The target is CheY3 from Rhodospirillales, with the sequence: MPSGQQAARSGARILIVEDEFLIALHIQEVMEGLGFVVVGPVARLEEALEVVAGGGGIDGAVLDVNLSGTYVFPLAERLAVLGIPFILTTGYEAFTVPEELRAHPRLQKPVRETELIRLVQQTFGGDRRAAASAG

The starting binder is an antibody Fv, with the sequence: VH: QVQLVQSGAEVKKPGASVKVSCKASGYTFTDYIIHWVRQAPGQGLEWMGYIIVNVGIPKYAQNFQDRVTMTRDTSISTAYMELSRLRSDDTAVYYCARDWFDFYTNQKEDYWGQGTTVTVSS VL: DIVMSQSPSSLSASVGDRVTITCKSSQSLQPYHGLPPSLAWYQQKPGKSPKLLIYWTSNQASGVPDRFSGSGSGTDFTLTISSLQPEDFATYYCQQDFDGYTFGQGTKLEIK

Backbone model:
Amino acid sequence: MPSGQQAARSGARILIVEDEFLIALHIQEVMEGLGFVVVGPVARLEEALEVVAGGGGIDGAVLDVNLSGTYVFPLAERLAVLGIPFILTTGYEAFTVPEELRAHPRLQKPVRETELIRLVQQTFGGDRRAAASAG
Amino acid sequence: QVQLVQSGAEVKKPGASVKVSCKASGYTFTDYIIHWVRQAPGQGLEWMGYIIVNVGIPKYAQNFQDRVTMTRDTSISTAYMELSRLRSDDTAVYYCARDWFDFYTNQKEDYWGQGTTVTVSS
Amino acid sequence: DIVMSQSPSSLSASVGDRVTITCKSSQSLQPYHGLPPSLAWYQQKPGKSPKLLIYWTSNQASGVPDRFSGSGSGTDFTLTISSLQPEDFATYYCQQDFDGYTFGQGTKLEIK
């Protein structure tokens, strides 16, 4: 075991971008229950871009693709360039995620809690420092 | 080392309730999900639900939703499962289990309690 | 709830045999996110608690011998033991955790 029972996950910081309040709250409760520190939630693309630009550091993100008619892809592309892992949440509407982002996990609404838990663990889990190193 | 120790065997009458405890040691109790699983004599495993220990939020299997309550007391690292309105077909061994995902390492290993036998008889 | 159906219900085999156990779900476990389906295999010996063998369809849990492997997608999943050992005679369960957590009914593997 690594040193100490409480040291290994010392608050990996996960940004939540979601414009539906109850969905945002549910995702936040799951993430906090798994030991992550939630940044946000924020409801608007512009606010989310400011969080990433602000330099406070995030270790991952959960991004709603359609934020009341504004698509999250400019943020997702920036996170991909920065090597920051993320999960996309999508509704039932048909649209195509850009090819550059297809490798990233997607979660279809309505959000199933057990799928969210496992997807979050797959995407953000492991060594407390290692998730950001995709290569 | 990780250990889950459950309360002792129970004999109950139909209509009663049973509360099984599961005391955890050897790891940070609040960092993991605890599952409850039962196994009737000669039968397979049946998932009853889990609790997200840190926040105390449970999720129950549909078949148990109206009869089961899962809680925890983080001050003594103990999870609880209470099943009400017992019937004879609730006779089973009841297990608690820590989820196999280990936040501190890439090792993936589950840990189970020893099981608690609950017998429901008239 | 997602129903998991295993086959066969029981199986007799000899040490050294290759055995295959299958598991079928009532709906696709293939996630929308391009990661492996969240499907696990457990081993249980009489009088003992279960033990995880395989998680996320094909990943071996810690300490599990290389002879155990998993595969599958969609609704169809397989546990393979490539060369059966005396300690492998047990009951095997598949389990989904895509939506809730449900186990298959089990496959009892007996010595021939």

The site centres on the target helix from Glu113 to Phe124, flanked by a second helix bearing Glu29, Gly33 and Leu34 and by a loop around Pro105. In the starting complex, target Arg118 pairs with heavy-chain Asp99 and light-chain Asp97, target Arg112 with light-chain Asp99, and target Arg9 with heavy-chain Asp31. Residues are numbered sequentially along each chain, without an antibody numbering scheme. All structures and binding effects described here are computed, and none is an experimental result.

In the first round, the binder bearing light-chain p.His33Asp and p.Asp97Tyr is predicted to stick to the target far worse than the starting design. His33 only grazes target His104, Pro105 and Arg106, whereas Asp97 lies against target Arg118 and forms a salt bridge that tyrosine cannot make. Losing that charge is a plausible cause, but the changes are not separated and the variant cannot be placed reliably. The start remains the working design.

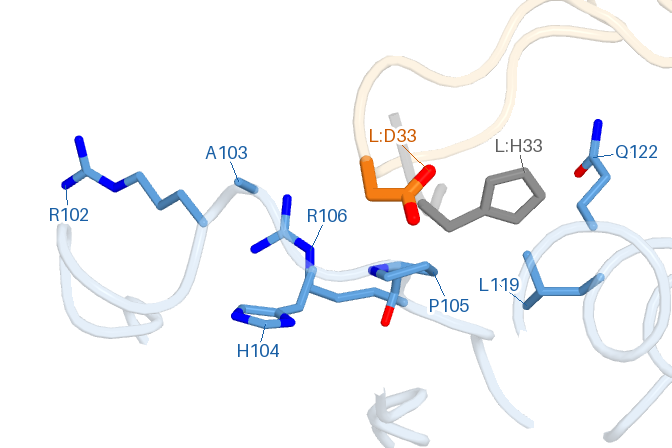
Light-chain p.His33Asp is overlaid on the earlier pose near target His104, Pro105 and Arg106, with the old side chain gray, the new one orange and target residues blue. Only one of the repeated predictions is pictured each time, with dashes for its possible hydrogen bonds; the text counts only contacts that most of the models share.

With heavy-chain p.Trp100Gln, the binder is predicted to be far looser than the working design. The CDR-H3 tryptophan rests against target Arg118, and the glutamine variant has no dependable binding geometry. An indole offers arginine a broad, electron-rich face, which a small, flexible amide presumably cannot replace.

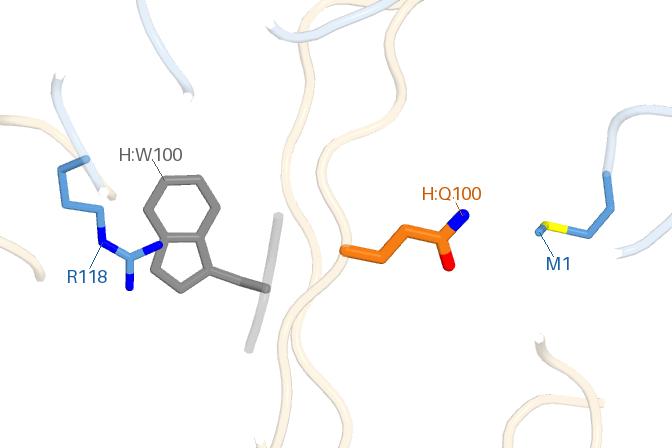
Heavy-chain p.Trp100Gln is overlaid on the earlier pose beside target Arg118.

For the variant combining heavy-chain p.Thr28Ser and p.Asp31Met, modelled binding deteriorates sharply. In CDR-H1, Thr28 makes no lasting contact, while Asp31 forms a salt bridge with target Arg9. No credible complex emerges, and replacement of that charge by neutral methionine is the likelier, though unisolated, explanation.

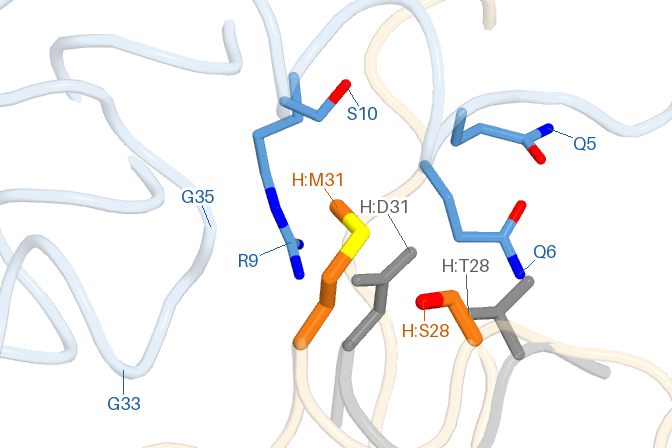
Heavy-chain p.Asp31Met and p.Thr28Ser are shown with target Arg9, Gly33 and Gly35.

Under heavy-chain p.Phe101Leu and light-chain p.Gly100Glu, predicted affinity holds roughly steady. Leucine keeps the phenylalanine's contact with target Gln121 but not that with Gly125. Glutamate preserves the hydrogen bond to target Thr114, which is made through the binder's backbone and needs no particular side chain. Elsewhere, heavy-chain Phe103 gains contact with target Gln121, and light-chain Phe98 loses a backbone hydrogen bond to target Glu115. Neither change is carried forward.

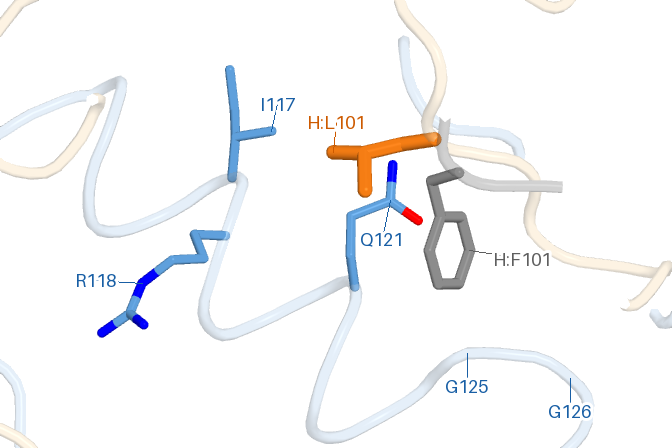
Heavy-chain p.Phe101Leu is shown with target Gln121 and Gly125.

The binder bearing light-chain p.Ser38Ile is expected to stick far worse than the working design. This CDR-L1 serine only brushes target Arg118, yet the isoleucine variant cannot be positioned with confidence. A bulky, branched side chain may crowd the arginine or the binder residues around it.

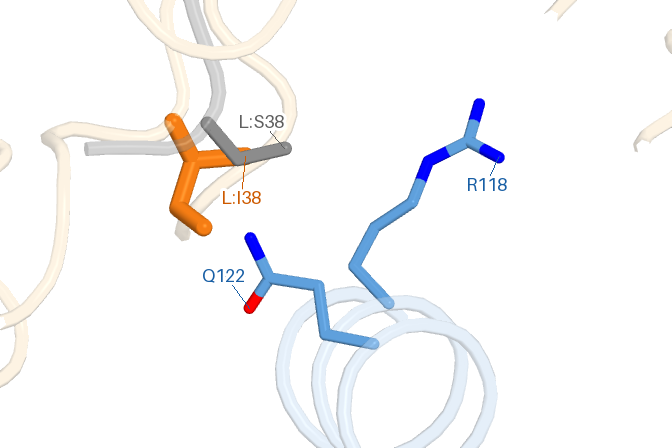
Light-chain p.Ser38Ile is superimposed on the earlier pose near target Arg118 and Gln122.

Heavy-chain p.Gly26Leu with p.Asp99Ser gives a binder computed to be much looser. Gly26 has no stable contact with the target, but Asp99 in CDR-H3 forms a salt bridge with target Arg118. Serine is shorter and uncharged, which could explain why no reliable complex is obtained, although an effect of leucine on the shape of CDR-H1 is not excluded.

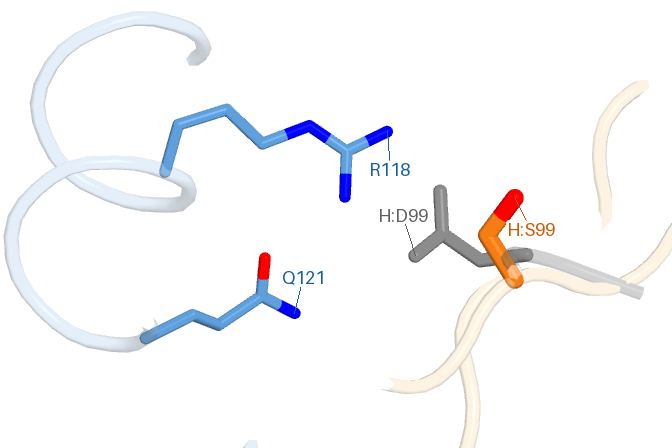
Heavy-chain p.Asp99Ser is superimposed on the earlier pose near target Arg118 and Gln121.

For heavy-chain p.Asp99Asn with p.Thr105Ser, predicted binding deteriorates severely. Thr105 does not consistently touch the target, and the variant's placement is again uncertain. Asparagine nearly matches aspartate in shape but lacks its charge. Together with the preceding round, this suggests that target Arg118 needs a carboxylate here, though both variants carry a second change.

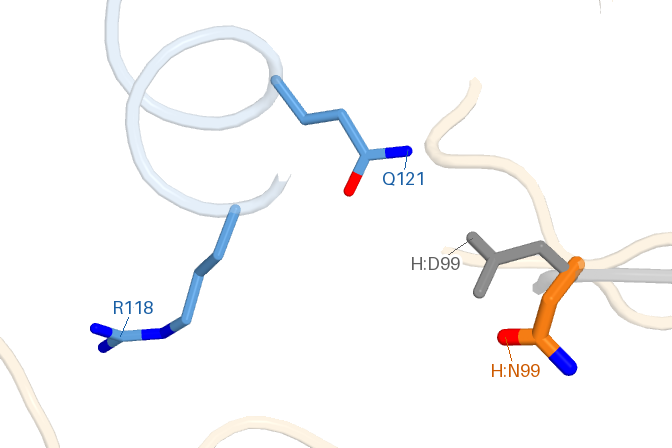
Heavy-chain p.Asp99Asn is shown with target Arg118 and Gln121.

Under heavy-chain p.Thr30Tyr and p.Tyr104Asp, computed affinity goes up. Thr30 lightly touches target Gly33, and its replacement finds no regular partner. At position 104, tyrosine grazes target Arg9, while aspartate grazes both Arg9 and Arg129. An acid may suit these basic surroundings, but such faint contacts do not establish which change helps. Both enter the working design.

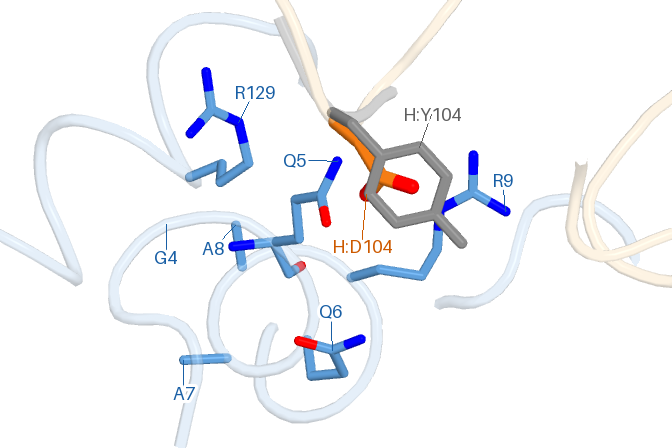
Heavy-chain p.Tyr104Asp is shown with target Arg9 and Arg129.

The binder bearing light-chain p.Ser38Gly is predicted to stick better than this new working design. Glycine, like serine, scarcely reaches target Arg118, but the binder shifts. Heavy-chain Asn54 gains a hydrogen bond to the backbone of target Gly33, heavy-chain Lys59 meets target Glu113, and heavy-chain Phe103 exchanges target Leu34 for Phe124. Contacts lapse between heavy-chain Phe101 and target Gly125, and between light-chain His33 and target Arg106. Given the isoleucine result, less bulk at position 38 seems to let the interface settle more favourably. The glycine is retained.

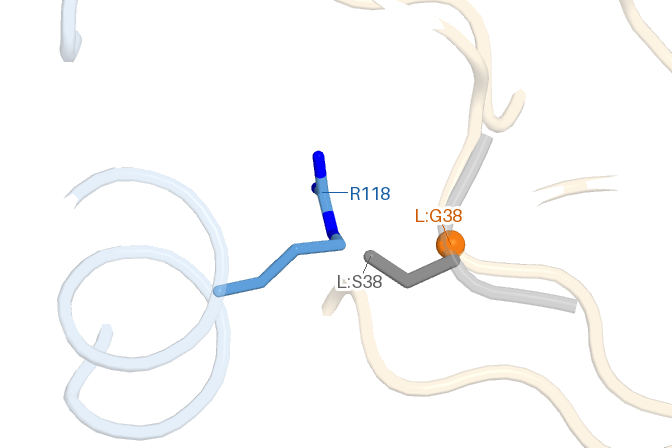
Light-chain p.Ser38Gly is shown beside target Arg118.

With heavy-chain p.Phe103Val, the modelled binder is looser than the working design. The phenylalanine lies against target Phe36, Val120, Gln121, Phe124 and Gly125, and its backbone bonds to that of Gly126. Valine instead touches target Gly35 and Phe36, with a backbone hydrogen bond to Arg129. The binder moves, gaining backbone hydrogen bonds through CDR-H1 while heavy-chain Ile52 and Asn54 lose target Gly33. Valine appears too small to span this largely hydrophobic patch, and phenylalanine stays.

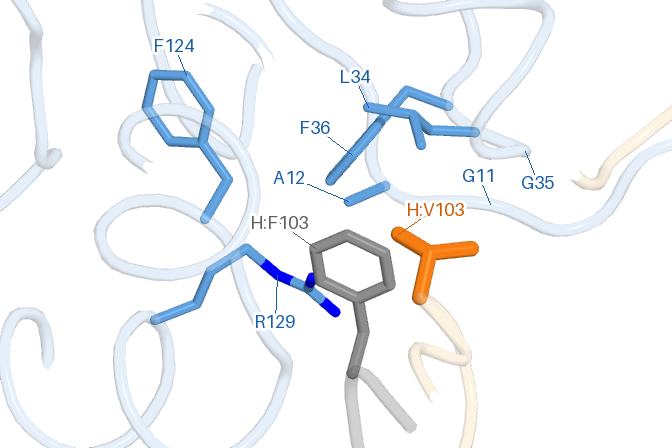
Heavy-chain p.Phe103Val is shown with target Gly35, Phe36, Phe124 and Arg129.

For the heavy-chain p.Asp104Leu variant, binding is expected to persist essentially unchanged. Aspartate's marginal contact with target Arg9 gives way to equally marginal ones with Gly126 and Arg129, and heavy-chain Tyr50 gains packing against target Glu113. A negative charge at position 104 therefore seems dispensable in this background, which cautions against attributing the earlier gain to charge. The working design keeps aspartate.

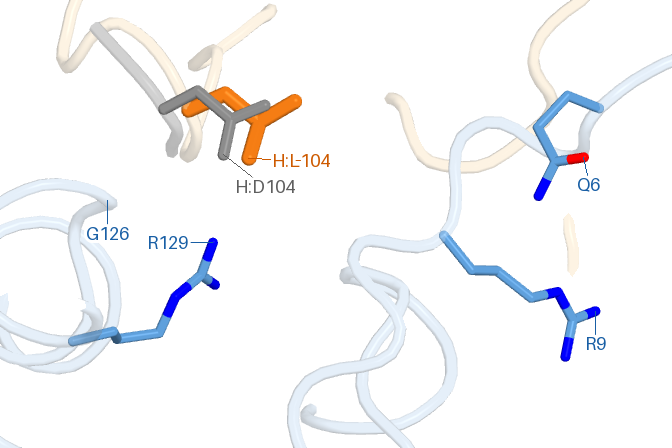
Heavy-chain p.Asp104Leu is shown with target Arg9, Gly126 and Arg129.

Under heavy-chain p.Trp100Asn and light-chain p.Phe98Asp, predicted affinity goes down steeply. Trp100 has no persistent target contact at this stage, while Phe98 in CDR-L3 rests on target Arg112 and Glu115. The variant yields no trustworthy geometry. Aspartate would remove the ring's packing and bring like charge near that glutamate, but the tryptophan may also support CDR-H3, so either change could be responsible.

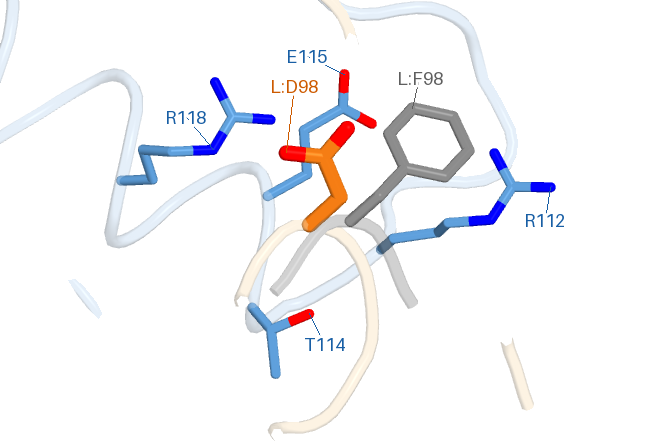
Light-chain p.Phe98Asp is overlaid on the earlier pose near target Arg112 and Glu115.

The binder bearing light-chain p.Asp97His is computed to stick far worse than the working design. Asp97 packs and pairs with target Arg118 while its backbone bonds to target Thr114, and the histidine variant cannot be placed reliably. Histidine is larger and mostly neutral, so it probably forfeits the salt bridge. This single change supports the interpretation offered for tyrosine in the first round.

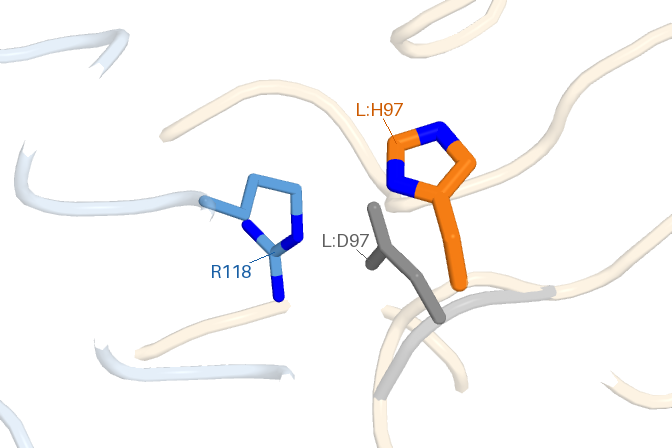
Light-chain p.Asp97His is overlaid on the earlier pose beside target Arg118.

Heavy-chain p.Tyr30Thr with light-chain p.His33Glu gives a binder predicted to be tighter than the working design. Tyr30 touches target Pro2, and His33 lies along target Ala103, His104 and Pro105, hydrogen-bonding to the Ala103 backbone. Neither replacement keeps a steady contact. As the binder shifts, heavy-chain Asn54 and light-chain Tyr32 lose hydrogen bonds to target Gly33 and Gln108 respectively, and heavy-chain Phe103 leaves target Phe124. These losses do not explain the improvement. Both changes are carried forward.

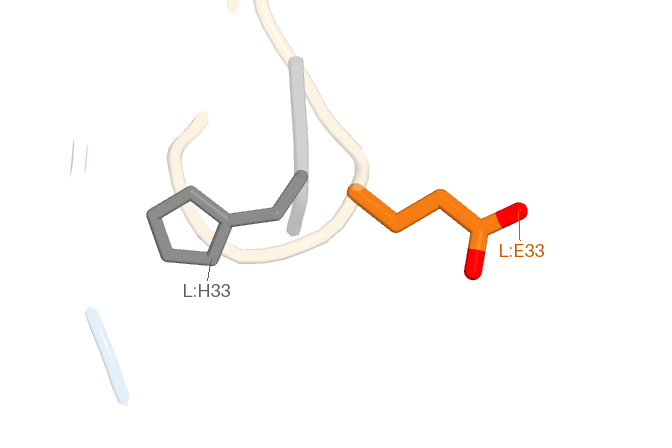
Light-chain p.His33Glu is shown with the old binder overlaid on the new pose and no target residue near enough to draw.

This variant is the best of the series, with the sequence: VH: QVQLVQSGAEVKKPGASVKVSCKASGYTFTDYIIHWVRQAPGQGLEWMGYIIVNVGIPKYAQNFQDRVTMTRDTSISTAYMELSRLRSDDTAVYYCARDWFDFDTNQKEDYWGQGTTVTVSS VL: DIVMSQSPSSLSASVGDRVTITCKSSQSLQPYEGLPPGLAWYQQKPGKSPKLLIYWTSNQASGVPDRFSGSGSGTDFTLTISSLQPEDFATYYCQQDFDGYTFGQGTKLEIK

It differs from the start by heavy-chain p.Tyr104Asp and light-chain p.His33Glu and p.Ser38Gly, heavy-chain position 30 having returned to threonine. It is predicted to bind far better than the start. In its confidently modelled interface, heavy-chain Asp104 takes over from Asp31 as the salt-bridge partner of target Arg9.

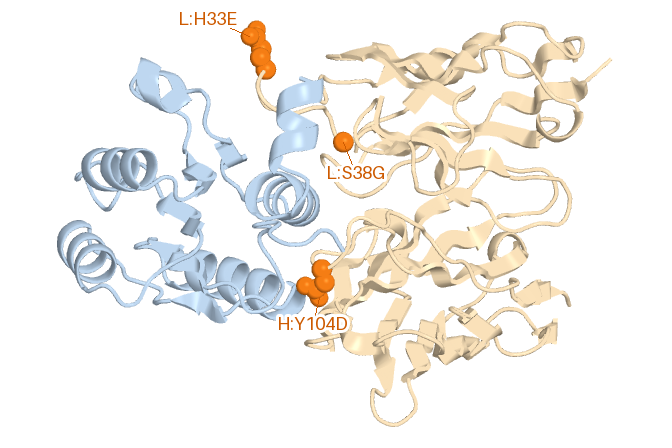
The whole final complex is shown with the target pale blue, the binder pale orange and the side chains that differ from the start as orange spheres.

Overall, the predictions favour a binder organised around target Arg118, with aspartate at light-chain position 97 and glycine at light-chain position 38. They also favour keeping heavy-chain Asp99 and Trp100, and more tentatively Asp31, although these are not among the final direct contacts. A large aromatic at heavy-chain position 103 suits the patch around target Phe36 and Val120, and light-chain Phe98 probably suits target Arg112 and Glu115. Heavy-chain Ile33, Tyr50 and Asn54 and light-chain Tyr32, Leu35 and Trp56 also line the interface but are untested. Heavy-chain positions 101 and 104 and light-chain position 100 appear more permissive. The changes to avoid are those that neutralise the acids facing target Arg118, add bulk at light-chain position 38, or shrink the aromatics at heavy-chain positions 100 and 103.